# A nanobody against the ribonuclease P protein component

The surface covered by this nanobody consisted of two helical stretches and a loop near the C-terminus of its target, the protein component of ribonuclease P from Bacillota. It mixed hydrophobic side chains with polar and charged ones.

Target sequence: MIIIKNNKEYKSVYNCKDSISDYNIVLFVKKNNLGYNRFGFTAAKKIKLAVKRNIIRRRLKEIVRLNECNLKEGYDFVLMARVNAADSDYKSLEKSFFKLMKKKKMLKGDLNK

Starting nanobody sequence: EVQLVESGGGLVQPGGSLTLSCAASGFVSYFHNMAWYRQAPGKKRELVAGINVLDEIKYMDSVKGRFTISRDNAKNSVYLQMNSLRAEDTAVYYCARWLNSRRRRSRNEHWGQGTLVTVSS

In silico complex, binder last:
């Protein structure tokens, strides 16, 4: 998994207005010219405890780590945990991730072995 | 580690029906690619039915209209409903999981132990 480390590039994804959300997550998507995916993880400032924000970011990172092979390549993604995510379990966050990725048409549809 | 366990095989008469089940355990993501394969004695293993992360389904031609693949993501399970069974459907049936890997490199493939289906009078 490749992380967006440049703050300017991170803000570029955040500011491109190509976003979608549900109860748990806001997903920002921007096409890149790199031929591979990059990821950014953040949590809403309304989640006041830094420990909670860090736990949620780690859960989002783990969801991506396990499932990035199912994503189309050549995109930058920023995943922002909303305040409700602080009280959601891992399976609920995972379901949100896949629902939003499906809606953005970011899932691969390959049936090959 | 993902483990796949098939069940539901057995002996059935021609025209009969069986339901195969495949239970996945370990770190099974909510979205995964699953398939049923079969291998008859002296033949190559062949794809019977597949379902991808988008719920798109593929069947081999000889089973279309007779077999139905489905899954229950809450139970990490995939099923094969087999109707109108024929002698040529006799095989060991395997459940398989794979990751989308065409872009870079092959990812993990996982296979079950297999369950024997015998269609005989």
């Amino acid at each position: 998994m490749i992380i967006i480390k440049n703050n300017k590039e991170y803000k570029s994804v955040y500011n491109c207005k190509d976003s979608i959300s549900d109860y748990n997550i806001v997903l920002f998507v921007k096409k890149n010219n790199l031929g591979y995916n990059r990821f950014g993880f953040t949590a809403a400032k309304k989640i006041k405890l830094a420990v909670k924000r860090n736990i949620i970011r780690r859960r989002l990172k783990e969801i991506v780590r396990l499932n990035e092979c199912n994503l189309k390549e050549g995109y930058d993604f920023v995943l922002m945990a909303r305040v409700n995510a602080a009280d959601s379990d891992y399976k609920s966050l995972e379901k949100s991730f896949f629902k939003l990725m499906k809606k953005k048409k970011m899932l691969k549809g390959d049936l090959n072995k | 580690e993902v483990q796949l366990v098939e069940s539901g095989g057995g002996l059935v008469q021609p025209g009969g029906s069986l339901t195969l089940s495949c239970a996945a355990s370990g770190f099974v993501s909510y979205f995964h690619n699953m398939a049923w394969y079969r291998q008859a004695p002296g033949k190559k293993r062949e794809l019977v039915a597949g379902i991808n992360v988008l719920d798109e389904i593929k069947y081999m031609d000889s089973v279309k209209g007779r077999f139905t693949i489905s899954r229950d993501n809450a139970k990490n399970s995939v099923y094969l409903q087999m109707n109108s069974l024929r002698a040529e459907d006799t095989a060991v049936y395997y459940c398989a999981r794979w990751l989308n890997s065409r872009r870079r490199r092959s990812r993990n493939e996982h296979w079950g132990q297999g369950t024997l289906v015998t269609v005989s009078s």

All structures and binding outcomes described here were computed, and none was measured. Residues are numbered sequentially along each chain, without an antibody numbering scheme.

At the start, the binder's first complementarity-determining region (CDR1) lay against the target helix bearing Glu94 and Phe98. CDR2 met the C-terminal loop, while CDR3 reached both that loop and target Cys69 and Asn70. Each mutant was built on and compared with the working design, meaning the best design up to that point.

## Between target Asn70 and the C-terminal loop

The first mutant combined Asn33 to Arg in CDR1 with Val53 to His in CDR2. Asn33 had only grazed target Asn70 and Asp110, and Val53 had been similarly loose against target Asn70, Leu107 and Lys108. Predicted affinity rose sharply, and this mutant became the working design.

Arg33 formed a hydrogen bond to target Asn70 and a salt bridge with Asp110. His53 rested against target Phe98 and hydrogen-bonded to the backbone of Lys108. The binder also shifted, bringing its Phe27 against target Lys91 and its Phe31 against target Asn67 and Asn70, although losses included the bond from its Ser29 to target Asn67. The longer side chains probably bridged gaps to polar partners, but neither replacement could be credited separately.

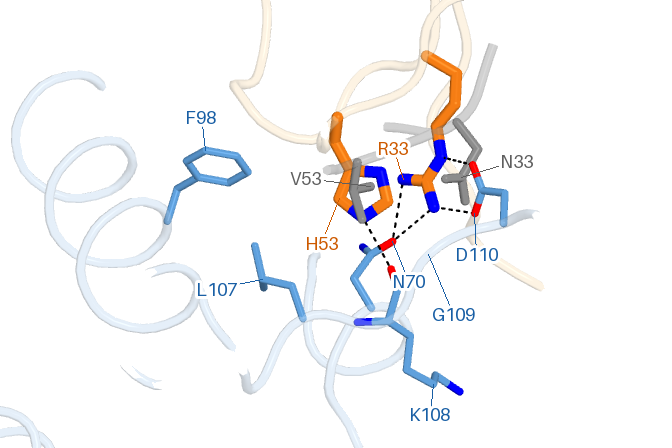
Asn33 to Arg and Val53 to His near target Asn70, Phe98, Lys108 and Asp110, with old side chains gray, new ones orange and target residues blue. Dashes in these pictures mark polar contacts in a single prediction; the description keeps to bonds found in a majority of the models.

Val28 to Tyr was next paired with His53 to Tyr. Val28 had scarcely reached target Lys91, whereas His53 had engaged target Phe98 and the Lys108 backbone. The pair was computed to be strongly unfavorable. No reliable binding arrangement emerged, so new contacts could not be assigned. Tyrosine may have been too long to reproduce the histidine's hydrogen bond, though Tyr28 could also have been responsible.

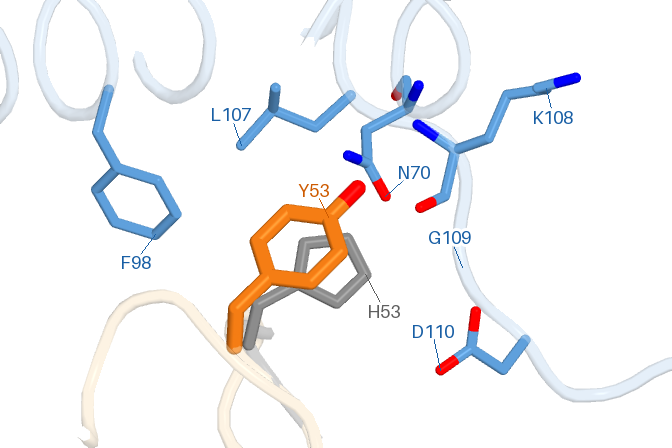
His53 to Tyr, overlaid on the working design's pose near target Phe98 and Lys108.

## CDR1 and the helix around target Glu94

Another mutant carried Phe31 to Ile and Asp55 to Tyr. Phe31 had nestled among target Asn67, Asn70, Glu94, Phe97, Phe98 and Leu107, while Asp55 in CDR2 had just brushed target Lys102. The replacements were predicted to impair binding severely, and the binder's placement became uncertain. A smaller, branched isoleucine plausibly could not fill the space of the flat ring, although the effect of Tyr55 was not separated.

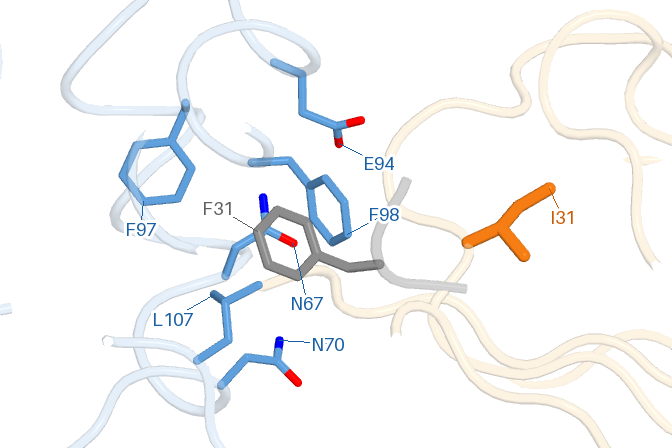
Phe31 to Ile, overlaid on the working design's pose among target Asn67, Asn70, Phe97 and Phe98.

Ser29 to Lys, made alone, replaced a hydroxyl that had hydrogen-bonded to target Glu94. Predicted affinity fell steeply, with no dependable model of the complex. Although lysine complements glutamate in charge, its long side chain probably did not fit where a short one had already reached.

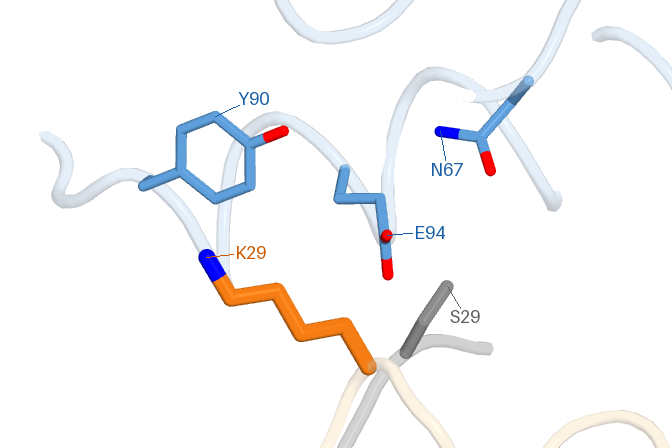
Ser29 to Lys, superimposed on the earlier pose beside target Asn67, Tyr90 and Glu94.

Phe27 to Val came together with Ser101 to Trp in CDR3. Phe27 had lain against target Tyr90 and Lys91, and Ser101 had made marginal contact with target Cys69. This combination was expected to hurt greatly, and its contacts could not be established. Lost aromatic packing, added bulk in CDR3, or both could have been the cause.

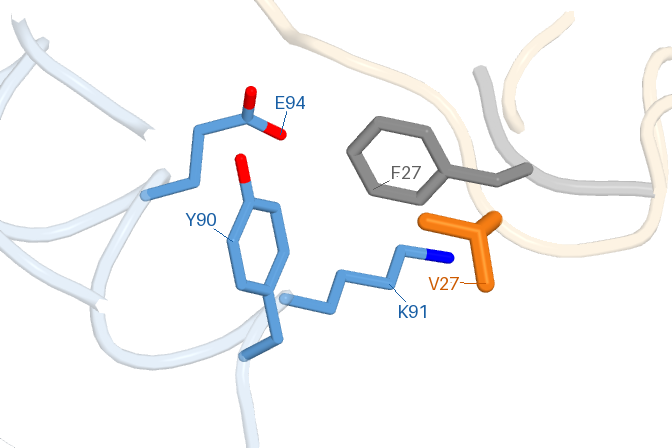
Phe27 to Val beside target Tyr90, Lys91 and Glu94.

Two neighbors were then replaced together, Ser29 to Phe and Tyr30 to Arg. Both had hydrogen-bonded to target Glu94, Tyr30 through its backbone, and the tyrosine had also leaned on target Lys95 and Phe98. The computed effect was highly unfavorable, leaving no clear orientation for the binder. Removing the serine hydroxyl and the tyrosine ring may have loosened CDR1 from the helix, and arginine could have been repelled by target Lys95.

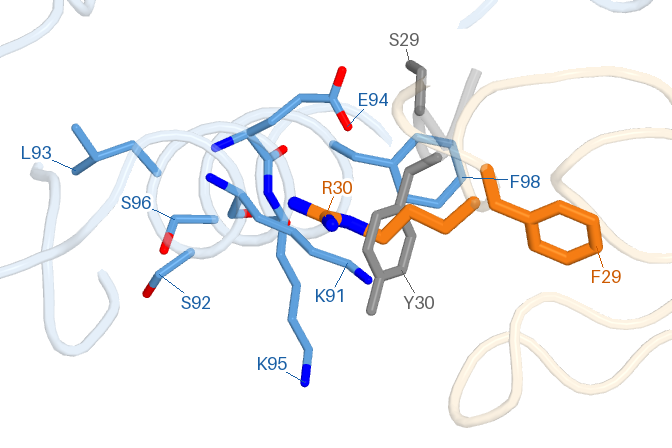
Ser29 to Phe and Tyr30 to Arg, superimposed on the earlier pose along target Glu94, Lys95 and Phe98.

## CDR2 and the stretch from target Lys102 to Asp110

Leu54 to Phe enlarged a side chain that had sat against target Lys102 and Leu107. This single replacement was predicted to impair binding greatly. The mutant could not be placed with confidence. Since both residues are hydrophobic, the preference for leucine probably reflected its size and shape.

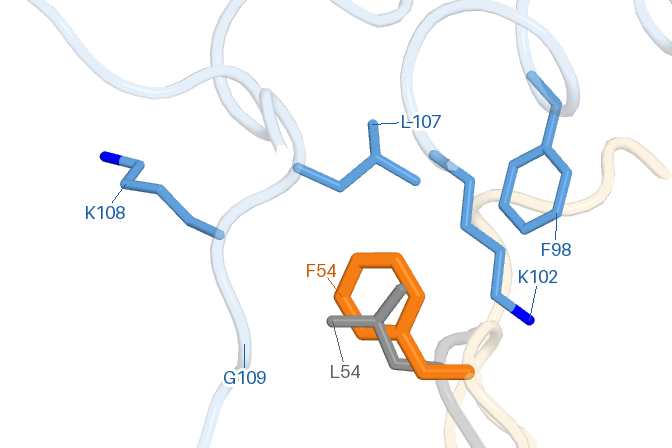
Leu54 to Phe, overlaid on the working design's pose near target Lys102 and Leu107.

His53 to Trp was combined with Glu56 to Trp. His53 had linked target Phe98 and the Lys108 backbone, while Glu56 had only skirted target Gly109 and Asp110. A large fall in predicted affinity followed, without a trustworthy bound structure. Two indole rings may have crowded the target loop. Both mutants with a larger ring at position 53 had now fared poorly, but each carried a second replacement.

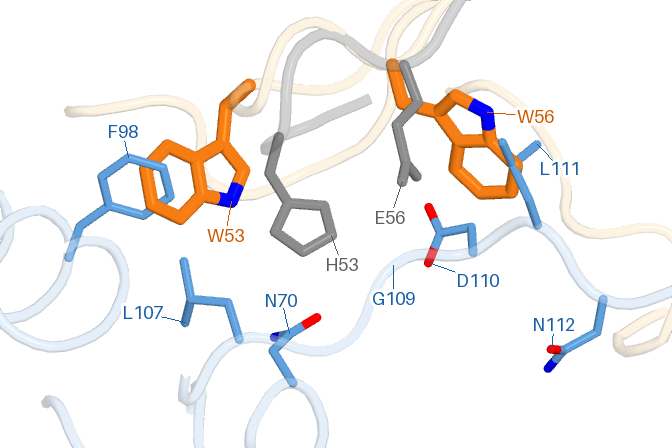
His53 to Trp and Glu56 to Trp, superimposed on the earlier pose near target Phe98, Gly109 and Asp110.

## The polar contacts at target Glu94 and Lys102

Ser29 to Asp and Asp55 to Ile altered, respectively, the hydrogen-bond partner of target Glu94 and a residue lightly touching target Lys102. Together they were computed to be very unfavorable, and the binding geometry was left unresolved. Aspartate normally cannot donate a side-chain hydrogen bond and would likely repel the glutamate, though Ile55 may have contributed.

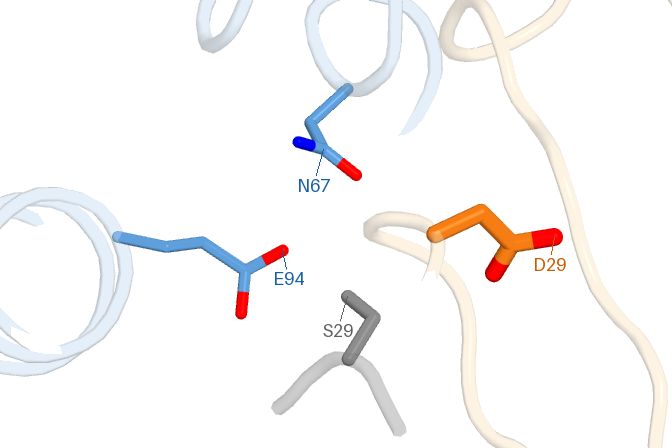
Ser29 to Asp, overlaid on the working design's pose beside target Asn67 and Glu94.

The same contacts with target Glu94 and Lys102 were at stake in a mutant carrying Ser29 to Gly and Asp55 to Gly. Predicted affinity dropped markedly. Neither glycine held a stable contact, and the binder shifted. Its Tyr30 gained packing against target Glu94 but lost the backbone hydrogen bond to it, its Arg33 reached target Lys113, and its Phe27 left target Tyr90 and Lys91. The missing hydroxyl and added flexibility may have let CDR1 slip.

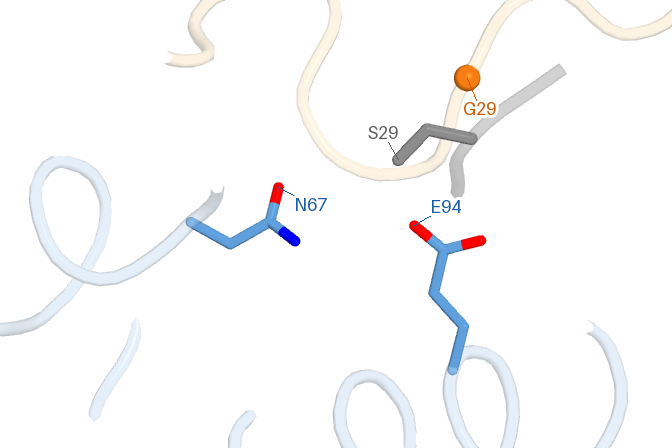
Ser29 to Gly beside target Asn67 and Glu94.

## CDR3 and the margins of the interface

Met34 to Ala in CDR1 and Asn108 to Asp in CDR3 changed two binder residues that had made no lasting contact with the target. The pair was expected to hurt substantially, and it gave no reliable complex. Interface contacts did not explain this result. One possibility was a loss of internal support, since methionine at this position usually points into the nanobody's core.

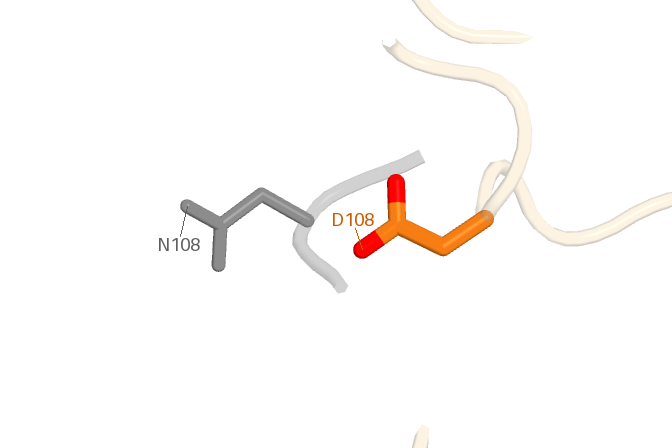
Binder Asn108 to Asp, superimposed on the earlier pose, with no target residue near enough to be drawn.

Leu54 to Phe returned alongside Ser101 to Gly. The leucine had contacted target Lys102 and Leu107, and the serine had grazed target Cys69. Binding was predicted to be much impaired, with the binder's position again uncertain. Phe54 had been damaging by itself, so the result said little about glycine except that it provided no rescue.

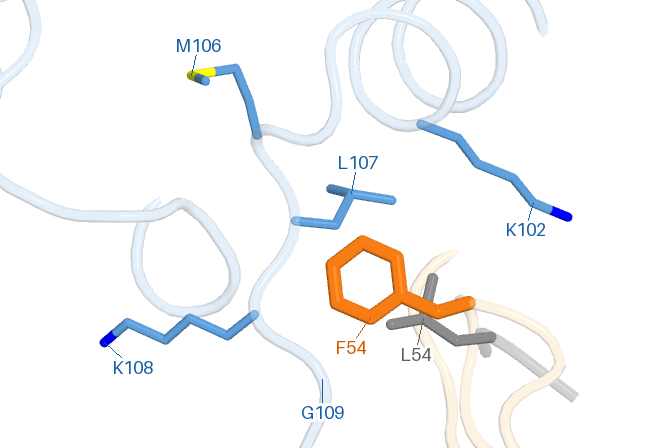
Leu54 to Phe near target Lys102, Met106 and Leu107.

Asn52 to Tyr in CDR2 was joined with Ser101 to Trp. The original residues had made only glancing contact, with target Asp110 and Cys69 respectively. Predicted affinity fell far below that of the working design, and no new contacts could be trusted. Light contact may not have meant room for a large ring, although neither replacement was tested alone.

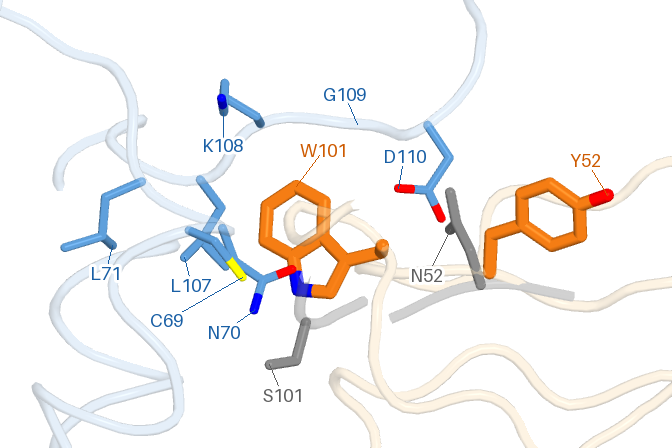
Asn52 to Tyr and Ser101 to Trp, overlaid on the working design's pose near target Cys69, Asn70 and Asp110.

## The helical surfaces at target Tyr90, Glu94 and Cys69

Phe27 to Asp put a small acid in place of the ring that had covered target Tyr90 and Lys91. It was computed to be strongly unfavorable. Asp27 found no steady partner, and binder Ser29, Tyr30 and Phe31 each lost an interaction with target Glu94. Gains elsewhere, including a salt bridge from binder Asp55 to target Lys102, did not compensate. The ring had probably helped to seat the rest of CDR1 on the helix.

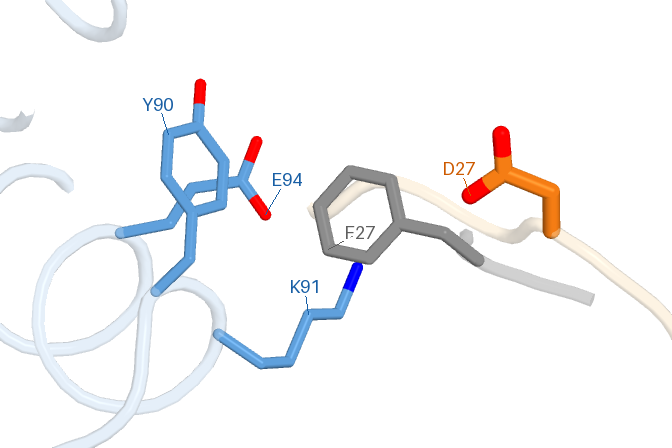
Phe27 to Asp beside target Tyr90, Lys91 and Glu94.

Ser29 to Phe was then made by itself, replacing the hydrogen-bond donor to target Glu94 while keeping binder Tyr30. It was expected to hurt severely, and no convincing bound arrangement was found. Phe29 was thus sufficient for a large loss without Arg30. Together with the lysine, aspartate and glycine mutants, this suggested a need for both small size and a hydrogen-bonding hydroxyl.

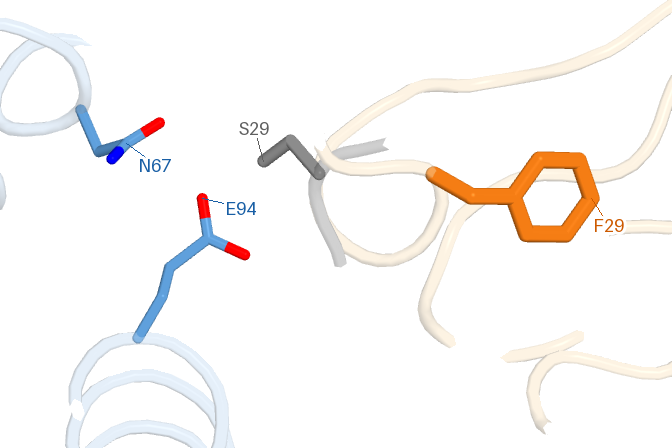
Ser29 to Phe, superimposed on the earlier pose beside target Asn67 and Glu94.

Asn100 to Leu changed a CDR3 residue that, in the working design, had only skimmed target Cys69, Asn70 and Asp110. The replacement was predicted to improve binding and was carried forward. Leu100 settled against target Cys69. Elsewhere, binder Tyr30 gained packing against target Glu94, while binder Phe27 lost contact with target Lys91. A nonpolar side chain of similar size probably suited the cysteine better than an amide without a firm hydrogen-bond partner.

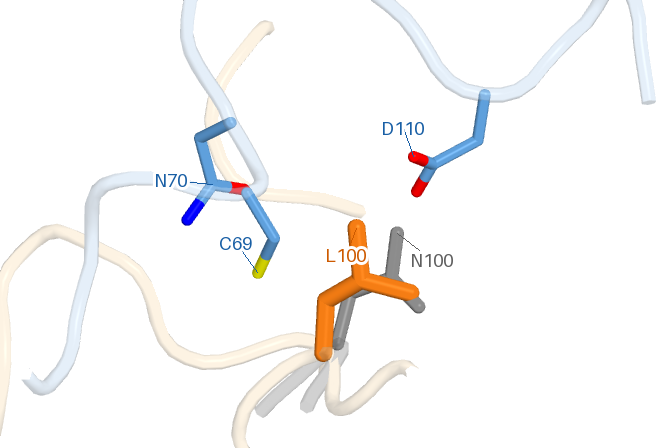
Asn100 to Leu beside target Cys69, Asn70 and Asp110.

## The interface as a whole

The best design combined Asn33 to Arg, Val53 to His and Asn100 to Leu. Its predicted binding was far better than that of the starting nanobody, although confidence in the modelled interface was moderate.

Final sequence: EVQLVESGGGLVQPGGSLTLSCAASGFVSYFHRMAWYRQAPGKKRELVAGINHLDEIKYMDSVKGRFTISRDNAKNSVYLQMNSLRAEDTAVYYCARWLLSRRRRSRNEHWGQGTLVTVSS

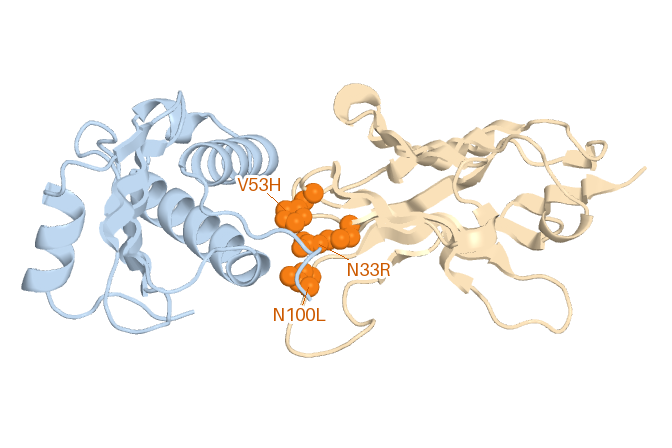
The whole final complex, with the target pale blue, the binder pale orange and side chains that differ from the start as orange spheres.

In this model, binder Asn52 and Glu56 also hydrogen-bonded to target Asp110, the latter to its backbone, and binder Arg102 formed a salt bridge with target Glu73. Like charges remained close between binder Glu56 and target Asp110, and between binder Arg102 and target Lys108.

The predictions favored an aromatic CDR1, with Phe27 on target Tyr90, Tyr30 and Phe31 around target Phe98, and a small hydroxyl at position 29 for target Glu94. They favored the pairing of Arg33, reaching target Asn70 and Asp110, with His53, a compact ring able to bond to the target's Lys108 backbone. Leucine suited position 54, against target Lys102 and Leu107, and position 100, against target Cys69. They argued against an acid at 27, long or bulky residues at 29, and phenylalanine at 54. Less conclusively, because the replacements came in pairs, they also discouraged removing the rings at 30 and 31 or adding large aromatics across CDR2 and at position 101.